Mutating a minibinder against a cyanobacterial protein

The target is a putative restriction endonuclease domain-containing protein from Cyanophyceae.

Target sequence: MVATTEKRYTVAEYFQLEETATDRHEYRDGEIIIMTGGTPNHNRIAGNFYRRFPLTIQNQAYDIFITDLRLAIPAYNMYTYPDIMIVKGEPILERGRTDTITNPQVIIEVLSKSTQDYNRGDKFKFYRSLNSFEEYILIDQYGYYIEQFHKRGDHWAFRDYHAQEAILTLFSLDFQISLTDLYQRVDFTAIEVS

Starting binder: DFDDNFDWNFGGAEYILYVFDDPDGGYFGLLVNVDDRNEVKAYYVDKNGKIRAFPARLDDAIDDLREAADLAYRDFLRALDRARR

This is the structural model for those sequences.
Amino acid sequence: MVATTEKRYTVAEYFQLEETATDRHEYRDGEIIIMTGGTPNHNRIAGNFYRRFPLTIQNQAYDIFITDLRLAIPAYNMYTYPDIMIVKGEPILERGRTDTITNPQVIIEVLSKSTQDYNRGDKFKFYRSLNSFEEYILIDQYGYYIEQFHKRGDHWAFRDYHAQEAILTLFSLDFQISLTDLYQRVDFTAIEVS
Amino acid sequence: DFDDNFDWNFGGAEYILYVFDDPDGGYFGLLVNVDDRNEVKAYYVDKNGKIRAFPARLDDAIDDLREAADLAYRDFLRALDRARR
């Protein structure tokens, strides 16, 4: 068999399919791509962060979302579901939707082996097209490890975190969380072998 | 040719990351250590989303990439110095 035909979907077709789907799917300019389901560690990390995030910081309101909220990325005709989104003030909905936002200030992704390159690569590129996007945090679920990117005008600042006692300190807003707290009840399933 | 692997381990140091988008779907990342501007790391994300270290034939491009990063860094340092006065 030499050739196959791959259907391209409209945004309307994607939303219709996604409404009844049992799994979540990313939409990328006509393609529908299944997203890997969350693990218990995904949920524990997201929950640990959510539980500790205040809704007001220095008299500024924030909102935080950890499940089933869609993000529109218009520059790439794309829709996705980040693990955690923090919004300064109120979420701005895509026209005609009640379930899709456009204005995250901070996006946090919990990494898996299957998603780490995508999150470091193309997803970072896609998210950078959002005017509100100022900070990006990648949290490994297999050990104490975090990568942090924050916007500095026309470039980014970057650092990583490696220790249980380290403190993740957000730059775009005044919040911090220890890796001890962030990884509470997270189960690193493998013991490193030589 | 790009090397097969980029080492995502920075030891907790802070870097400036310059991003140069590729119109064909990828981007170049140039990381300059804040405390040692001669320590530079570079990677490429290709159109298929694969992350690669900069190629072994990078030497001719390194000076151009460092000059661009150094220029942006010098502009930052000048702005910081003015603000401190």

Every structure and binding outcome here is predicted by computation, and none is measured.

1. The variant puts aspartate in place of binder Trp8 and isoleucine in place of Leu17. Loop residue Trp8 lies against target Arg120 and Glu147, with a backbone hydrogen bond to Tyr145, while Leu17, in the first strand, meets target Phe124, Phe149 and Trp156. The model suggests that the pair leaves affinity far lower than in the starting design, which remains the incumbent. Asp8 only grazes the target, and Ile17 trades Phe124 for Ala157 and Phe158. Losing the large ring may be costly, but neither mutation is isolated.

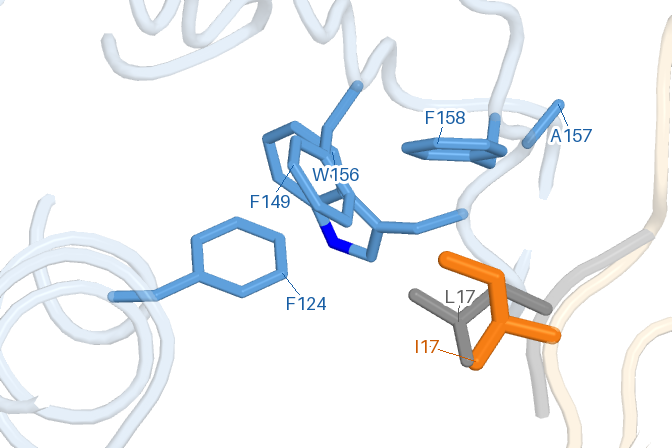
Isoleucine in place of Leu17 near target Phe124, Phe149 and Trp156, with the old side chain gray, the new one orange and target residues blue. These views use one predicted model apiece and draw its polar contacts as dashes; some don't hold up in repeat predictions, and the text doesn't count them.

2. Histidine goes in place of binder Trp8, the ring resting on target Arg120 and Glu147. The predicted annotation is affinity-reducing. His8 loses both contacts and the backbone bond to Tyr145, only brushing target Tyr145 and Asp160. A smaller, more polar ring probably covers this surface poorly.

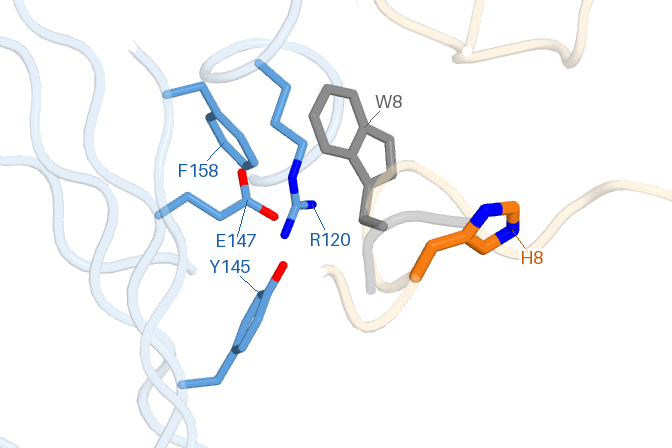
Histidine in place of Trp8, with target Arg120, Tyr145, Glu147 and Phe158.

3. Tyrosine goes in place of binder Asp46, a third-strand residue that skims target Asp122. The variant is predicted to be on par with the incumbent, which stays. Tyr46 is just as marginal, suggesting that this position contributes little.

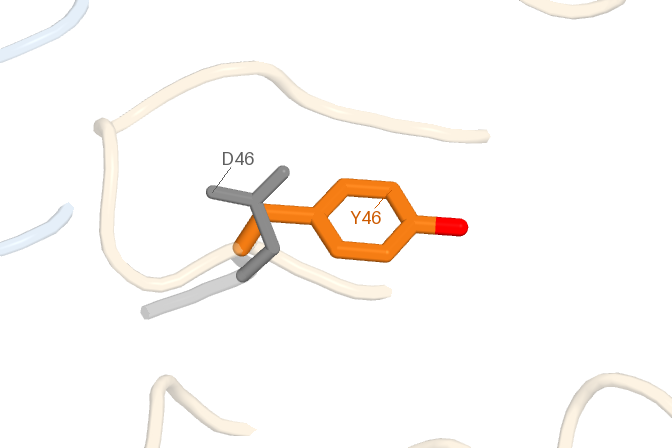
Tyrosine in place of Asp46, with no target residue near enough to draw.

4. Glutamine goes in place of binder Leu17, which sits among target Phe124, Phe149 and Trp156. The computed affinity annotation is a decline from the incumbent. Gln17 keeps Phe149 and the backbone bond to Trp156, and it hydrogen-bonds to target Arg128, but it no longer nestles against Phe124 or Trp156. The polar bond apparently cannot repay the lost hydrophobic contact.

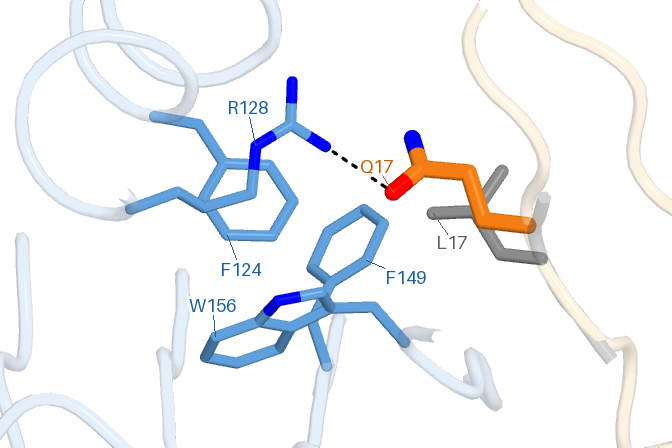
Glutamine in place of Leu17, with target Phe124, Arg128, Phe149 and Trp156.

5. Arginine goes in place of binder Phe10, a loop residue lying against target Phe158 and Asp160. The model suggests that this leaves affinity far lower than before. Arg10 retains only the backbone bond to Asp160 and forms no salt bridge with that acid. The position seems to need a ring's flat surface more than a complementary charge.

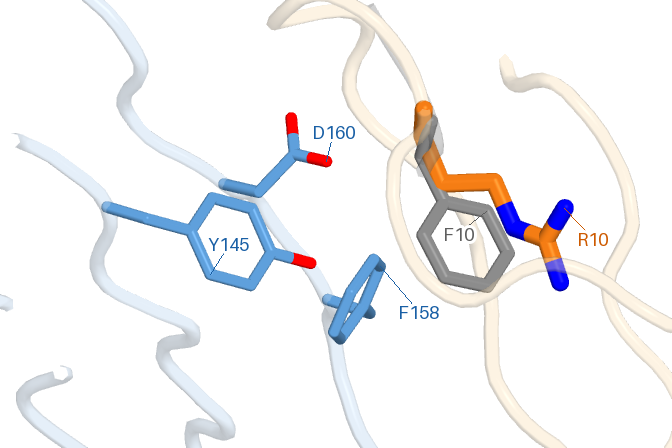
Arginine in place of Phe10, with target Tyr145, Phe158 and Asp160.

6. The binder takes phenylalanine in place of Trp8 and aspartate in place of Asn9. Trp8 covers target Arg120 and Glu147, whereas Asn9 only skirts target Tyr145, Asp160 and His162. The pair is predicted to be affinity-reducing. Phe8 preserves the tryptophan's contacts, and Asp9 hydrogen-bonds to His162 but sits close to the like charge of Asp160. Repulsion could explain the decline, though the smaller ring may share the blame.

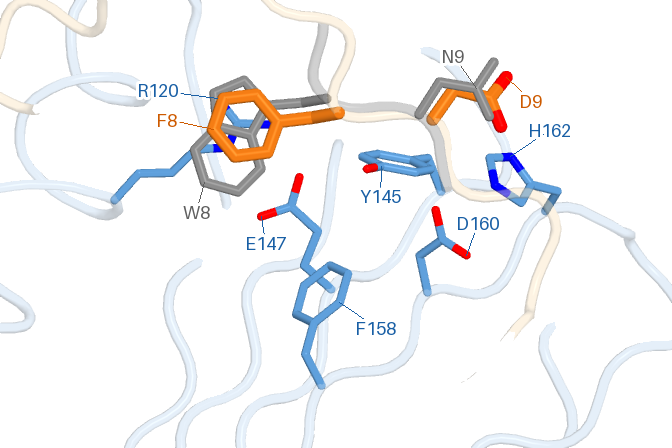
Phenylalanine in place of Trp8 and aspartate in place of Asn9, with target Arg120, Glu147, Asp160 and His162.

7. Phenylalanine goes in place of binder Asp21, a first-strand residue salt-bridged to target Arg128. The prediction is a poorer binder than the incumbent. Phe21 leans on target Lys125 instead, and binder Val19 also loses touch with Arg128. An acid probably suits this basic patch better than a hydrophobic ring does.

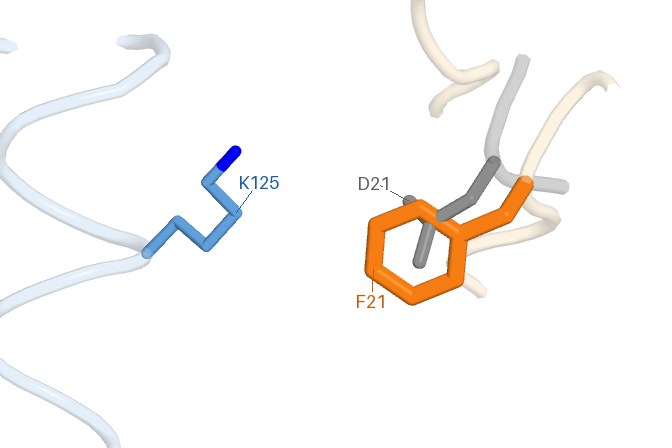
Phenylalanine in place of Asp21 beside target Lys125, with the old binder laid onto the new pose.

8. The binder takes asparagine in place of Gly12 and tyrosine in place of Ile16. Loop residue Gly12 hydrogen-bonds through its backbone to target Arg159 and Asp160, and Ile16 touches target His155. Computed affinity declines from the incumbent's. Tyr16 still meets His155, while Asn12 gains a bond to the backbone of target His162 but loses the one to Arg159. That loss is a plausible cause, although the mutations cannot be separated.

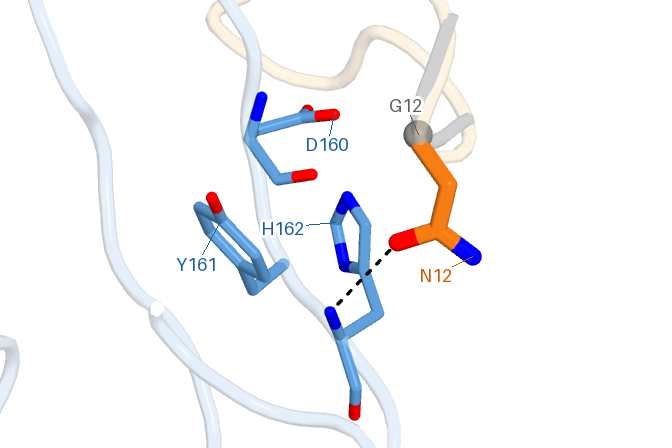
Asparagine in place of Gly12, with target Asp160, Tyr161 and His162.

9. The binder takes serine in place of Gly12, the partner of target Arg159 and Asp160, and tryptophan in place of Leu17, which faces the target's aromatic cluster. The model suggests that the pair leaves affinity far lower than before. Ser12 bonds to Asp160 but not Arg159. Trp17 keeps the leucine's contacts and adds target Arg128 and Ala157, so touching more residues does not ensure a better result. The altered loop, an oversized ring or both may be responsible.

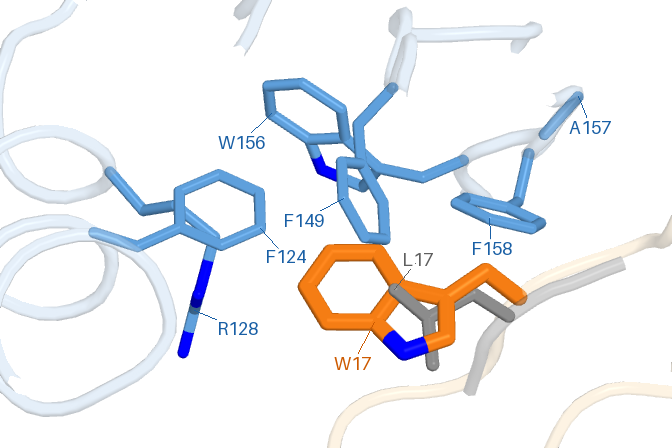
Tryptophan in place of Leu17, with target Phe124, Arg128, Phe149, Trp156 and Ala157.

10. Arginine goes in place of binder Gly12, whose backbone engages target Arg159 and Asp160. The predicted annotation is strongly affinity-reducing. Arg12 loses both bonds and hardly reaches Asp160, and binder Phe10 no longer rests on that residue. A long side chain probably disturbs the loop's close approach.

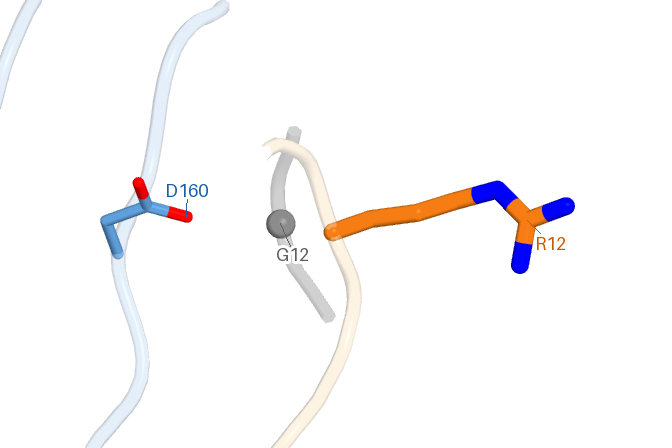
Arginine in place of Gly12, with target Asp160.

11. Alanine goes in place of binder Gly12, adding just a methyl group where the backbone meets target Arg159 and Asp160. The variant is predicted to bind less well than the incumbent. Ala12 keeps only the bond to Asp160, and a new salt bridge from binder Glu14 to Arg159 does not compensate. The loop may need a backbone shape that glycine adopts most easily.

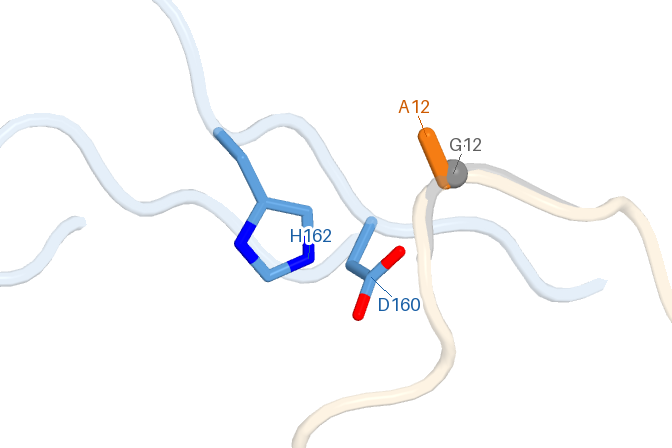
Alanine in place of Gly12, with target Asp160 and His162.

12. Tyrosine goes in place of binder Gly12, again at the backbone bonds to target Arg159 and Asp160. The computed affinity annotation is a decline. Tyr12 keeps the Asp160 bond and finds target Tyr161 with its ring. Like every replacement tried here, it forfeits the Arg159 bond, which points to a need for glycine itself.

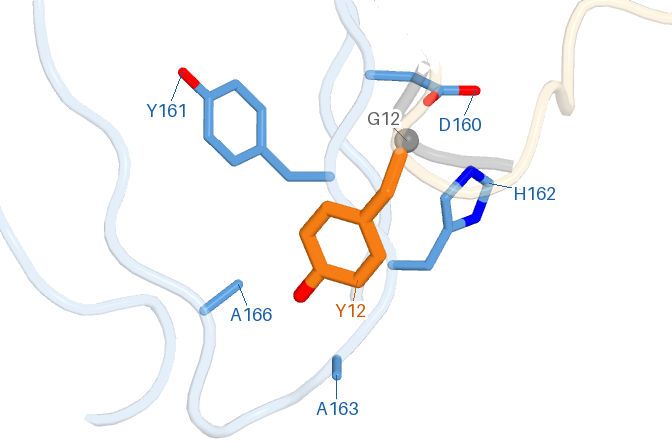
Tyrosine in place of Gly12, with target Asp160, Tyr161 and His162.

13. The binder takes valine in place of Ile16, beside target His155, and methionine in place of Leu17, among target Phe124, Phe149 and Trp156. The model suggests that the pair leaves affinity higher than before, and this variant becomes the incumbent. Both residues keep their predecessors' partners. Binder Tyr27 gains a bond to the backbone of target Gly121, while binder Gly26 loses its bond to target Lys125. Flexible, nonpolar methionine may fit the aromatic cluster more comfortably, but valine could equally deserve the credit.

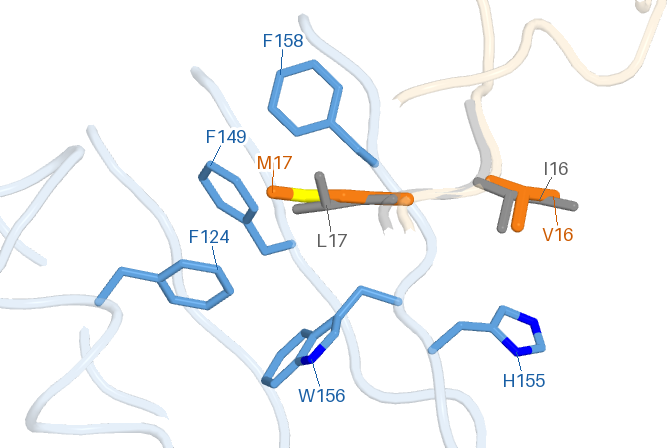
Valine in place of Ile16 and methionine in place of Leu17, with target Phe124, Phe149, His155 and Trp156.

14. Tryptophan goes in place of binder Tyr27, a second-strand residue that hydrogen-bonds to the backbone of target Arg120 and Gly121 and lies along Gly121, Phe124 and Lys125. The predicted annotation is affinity-neutral, so tyrosine stays. Trp27 meets Gly121, Lys125 and Arg128, but the hydrogen bonds vanish, as does binder Asp21's salt bridge to Arg128. The broader ring may roughly offset the lost polar contacts.

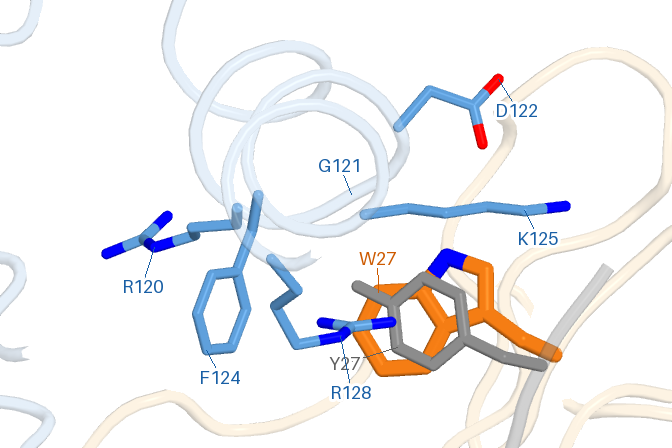
Tryptophan in place of Tyr27, with target Arg120, Gly121, Phe124, Lys125 and Arg128.

15. Serine goes in place of binder Tyr15, a first-strand residue that pairs backbones with target Phe158 and lies against its ring. The prediction is a much poorer binder than the incumbent. The backbone bond survives, but the ring contact disappears and the binder shifts. Binder Phe10 leaves Phe158, and binder Trp8 leaves target Tyr145 and Glu147. Tyr15 therefore seems to help seat the neighboring loop.

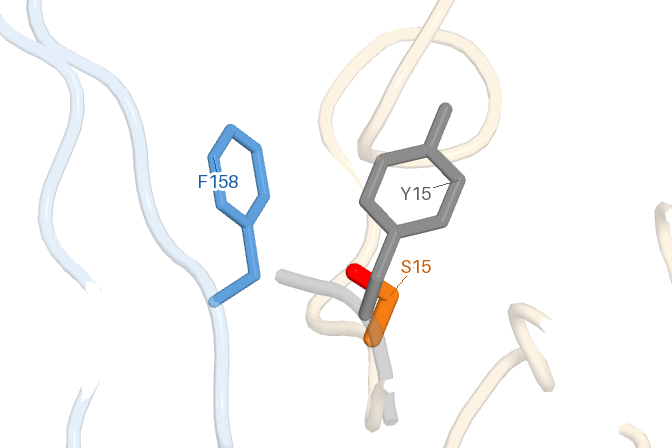
Serine in place of Tyr15, with target Phe158.

16. The binder takes tryptophan in place of Tyr27, on the target helix around Gly121, and arginine in place of Glu39, a third-strand residue with no lasting target contact. Computed affinity shows no real departure from the incumbent, and neither mutation is kept. Trp27 again meets target Gly121, Lys125 and Arg128, while Arg39 engages nothing on the target. The result resembles that of tryptophan alone, so the charge reversal appears to matter little.

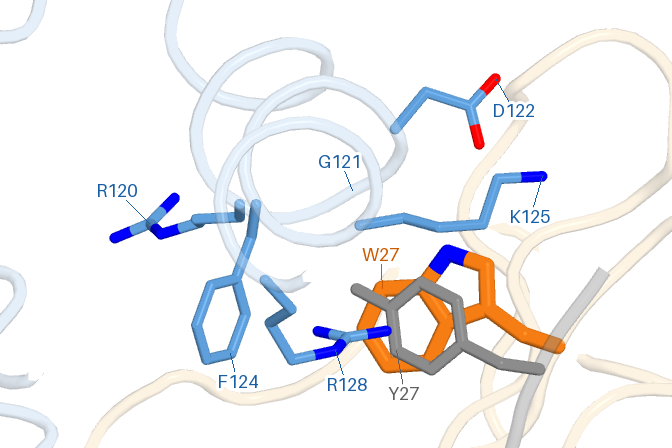
Tryptophan in place of Tyr27, with target Gly121, Lys125 and Arg128.

17. The binder takes tryptophan in place of both Tyr27, which bonds to the backbone of target Arg120 and Gly121, and Tyr44, a third-strand residue without a stable target partner. The model suggests that affinity stays about where it was, and the incumbent stands. Trp27 touches target Gly121, Phe124, Lys125 and Arg128, again at the cost of binder Asp21's salt bridge. Trp44 remains out of contact, which probably explains why it adds nothing evident.

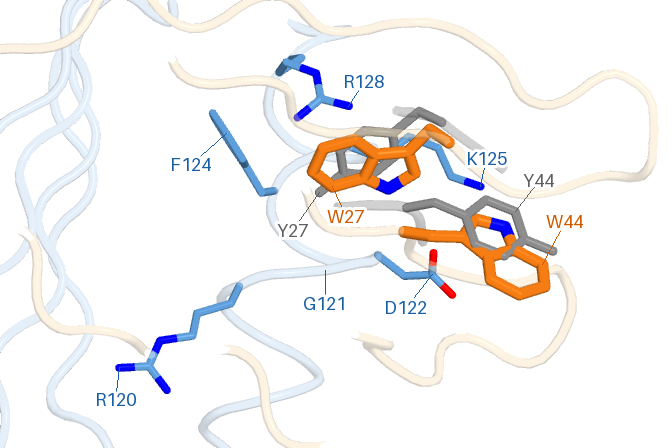
Tryptophan in place of Tyr27 and Tyr44, shown with target Gly121, Phe124, Lys125 and Arg128.

18. Aspartate goes in place of binder Ala61, a loop residue with no persistent target contact. The predicted annotation is strongly affinity-enhancing, and the variant becomes the incumbent. Asp61 does not engage the target either. Elsewhere, target Lys125 gains contact with binder Asp21 and hydrogen bonds from the backbones of binder Asp22 and Gly26, while binder Tyr27 and Ile51 lose some contacts. An indirect effect on the binder's shape or charge is possible, but the contacts do not explain so large a gain.

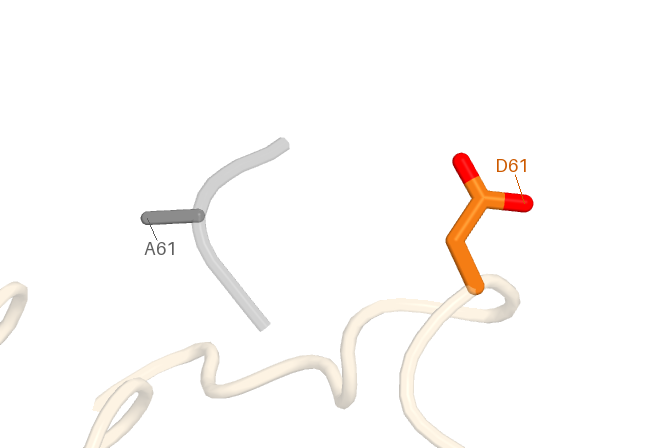
Aspartate in place of Ala61, with the old binder laid onto the new pose and no target residue near enough to draw.

The best design overall carries valine in place of Ile16, methionine in place of Leu17 and aspartate in place of Ala61. It is predicted to bind far better than the starting design, with a confidently modelled interface.

Final binder: DFDDNFDWNFGGAEYVMYVFDDPDGGYFGLLVNVDDRNEVKAYYVDKNGKIRAFPARLDDDIDDLREAADLAYRDFLRALDRARR

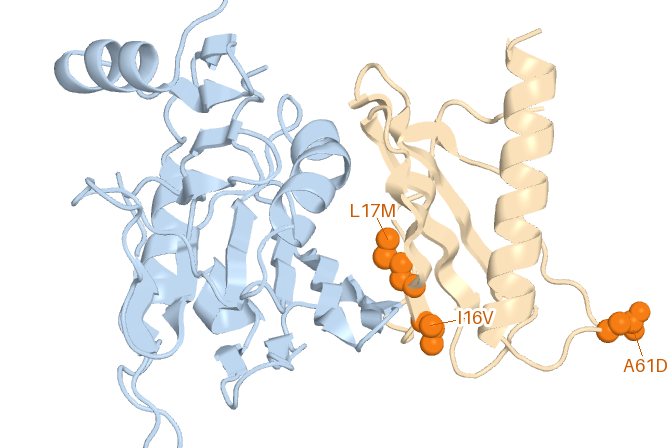
The final complex, with the target pale blue, the binder pale orange and the side chains that differ from the start as orange spheres.

The predictions favor a binder whose first strand pairs, through residues 15 and 17, with the backbone of target Phe158 and Trp156. Position 15 wants a ring against Phe158. Position 17 does best with a medium-sized nonpolar side chain facing target Phe149 and Trp156, here methionine alongside Val16. In the preceding binder loop, the predictions favor a large aromatic at 8 over target Arg120 and Glu147, phenylalanine at 10 against target Phe158 and Asp160, and glycine at 12.

Along the target helix, they favor an acid at binder position 21 near Lys125 and Arg128, and either tyrosine or tryptophan at 27. Aspartate at 61 is favored despite lying outside the interface, while the changes tried at 39, 44 and 46 appear to make little difference. They disfavor polar replacements for the binder's rings at 8, 10 and 15, glutamine at 17, phenylalanine at 21 and every side chain tried at 12. With less certainty, they also disfavor an acid at 9 beside target Asp160.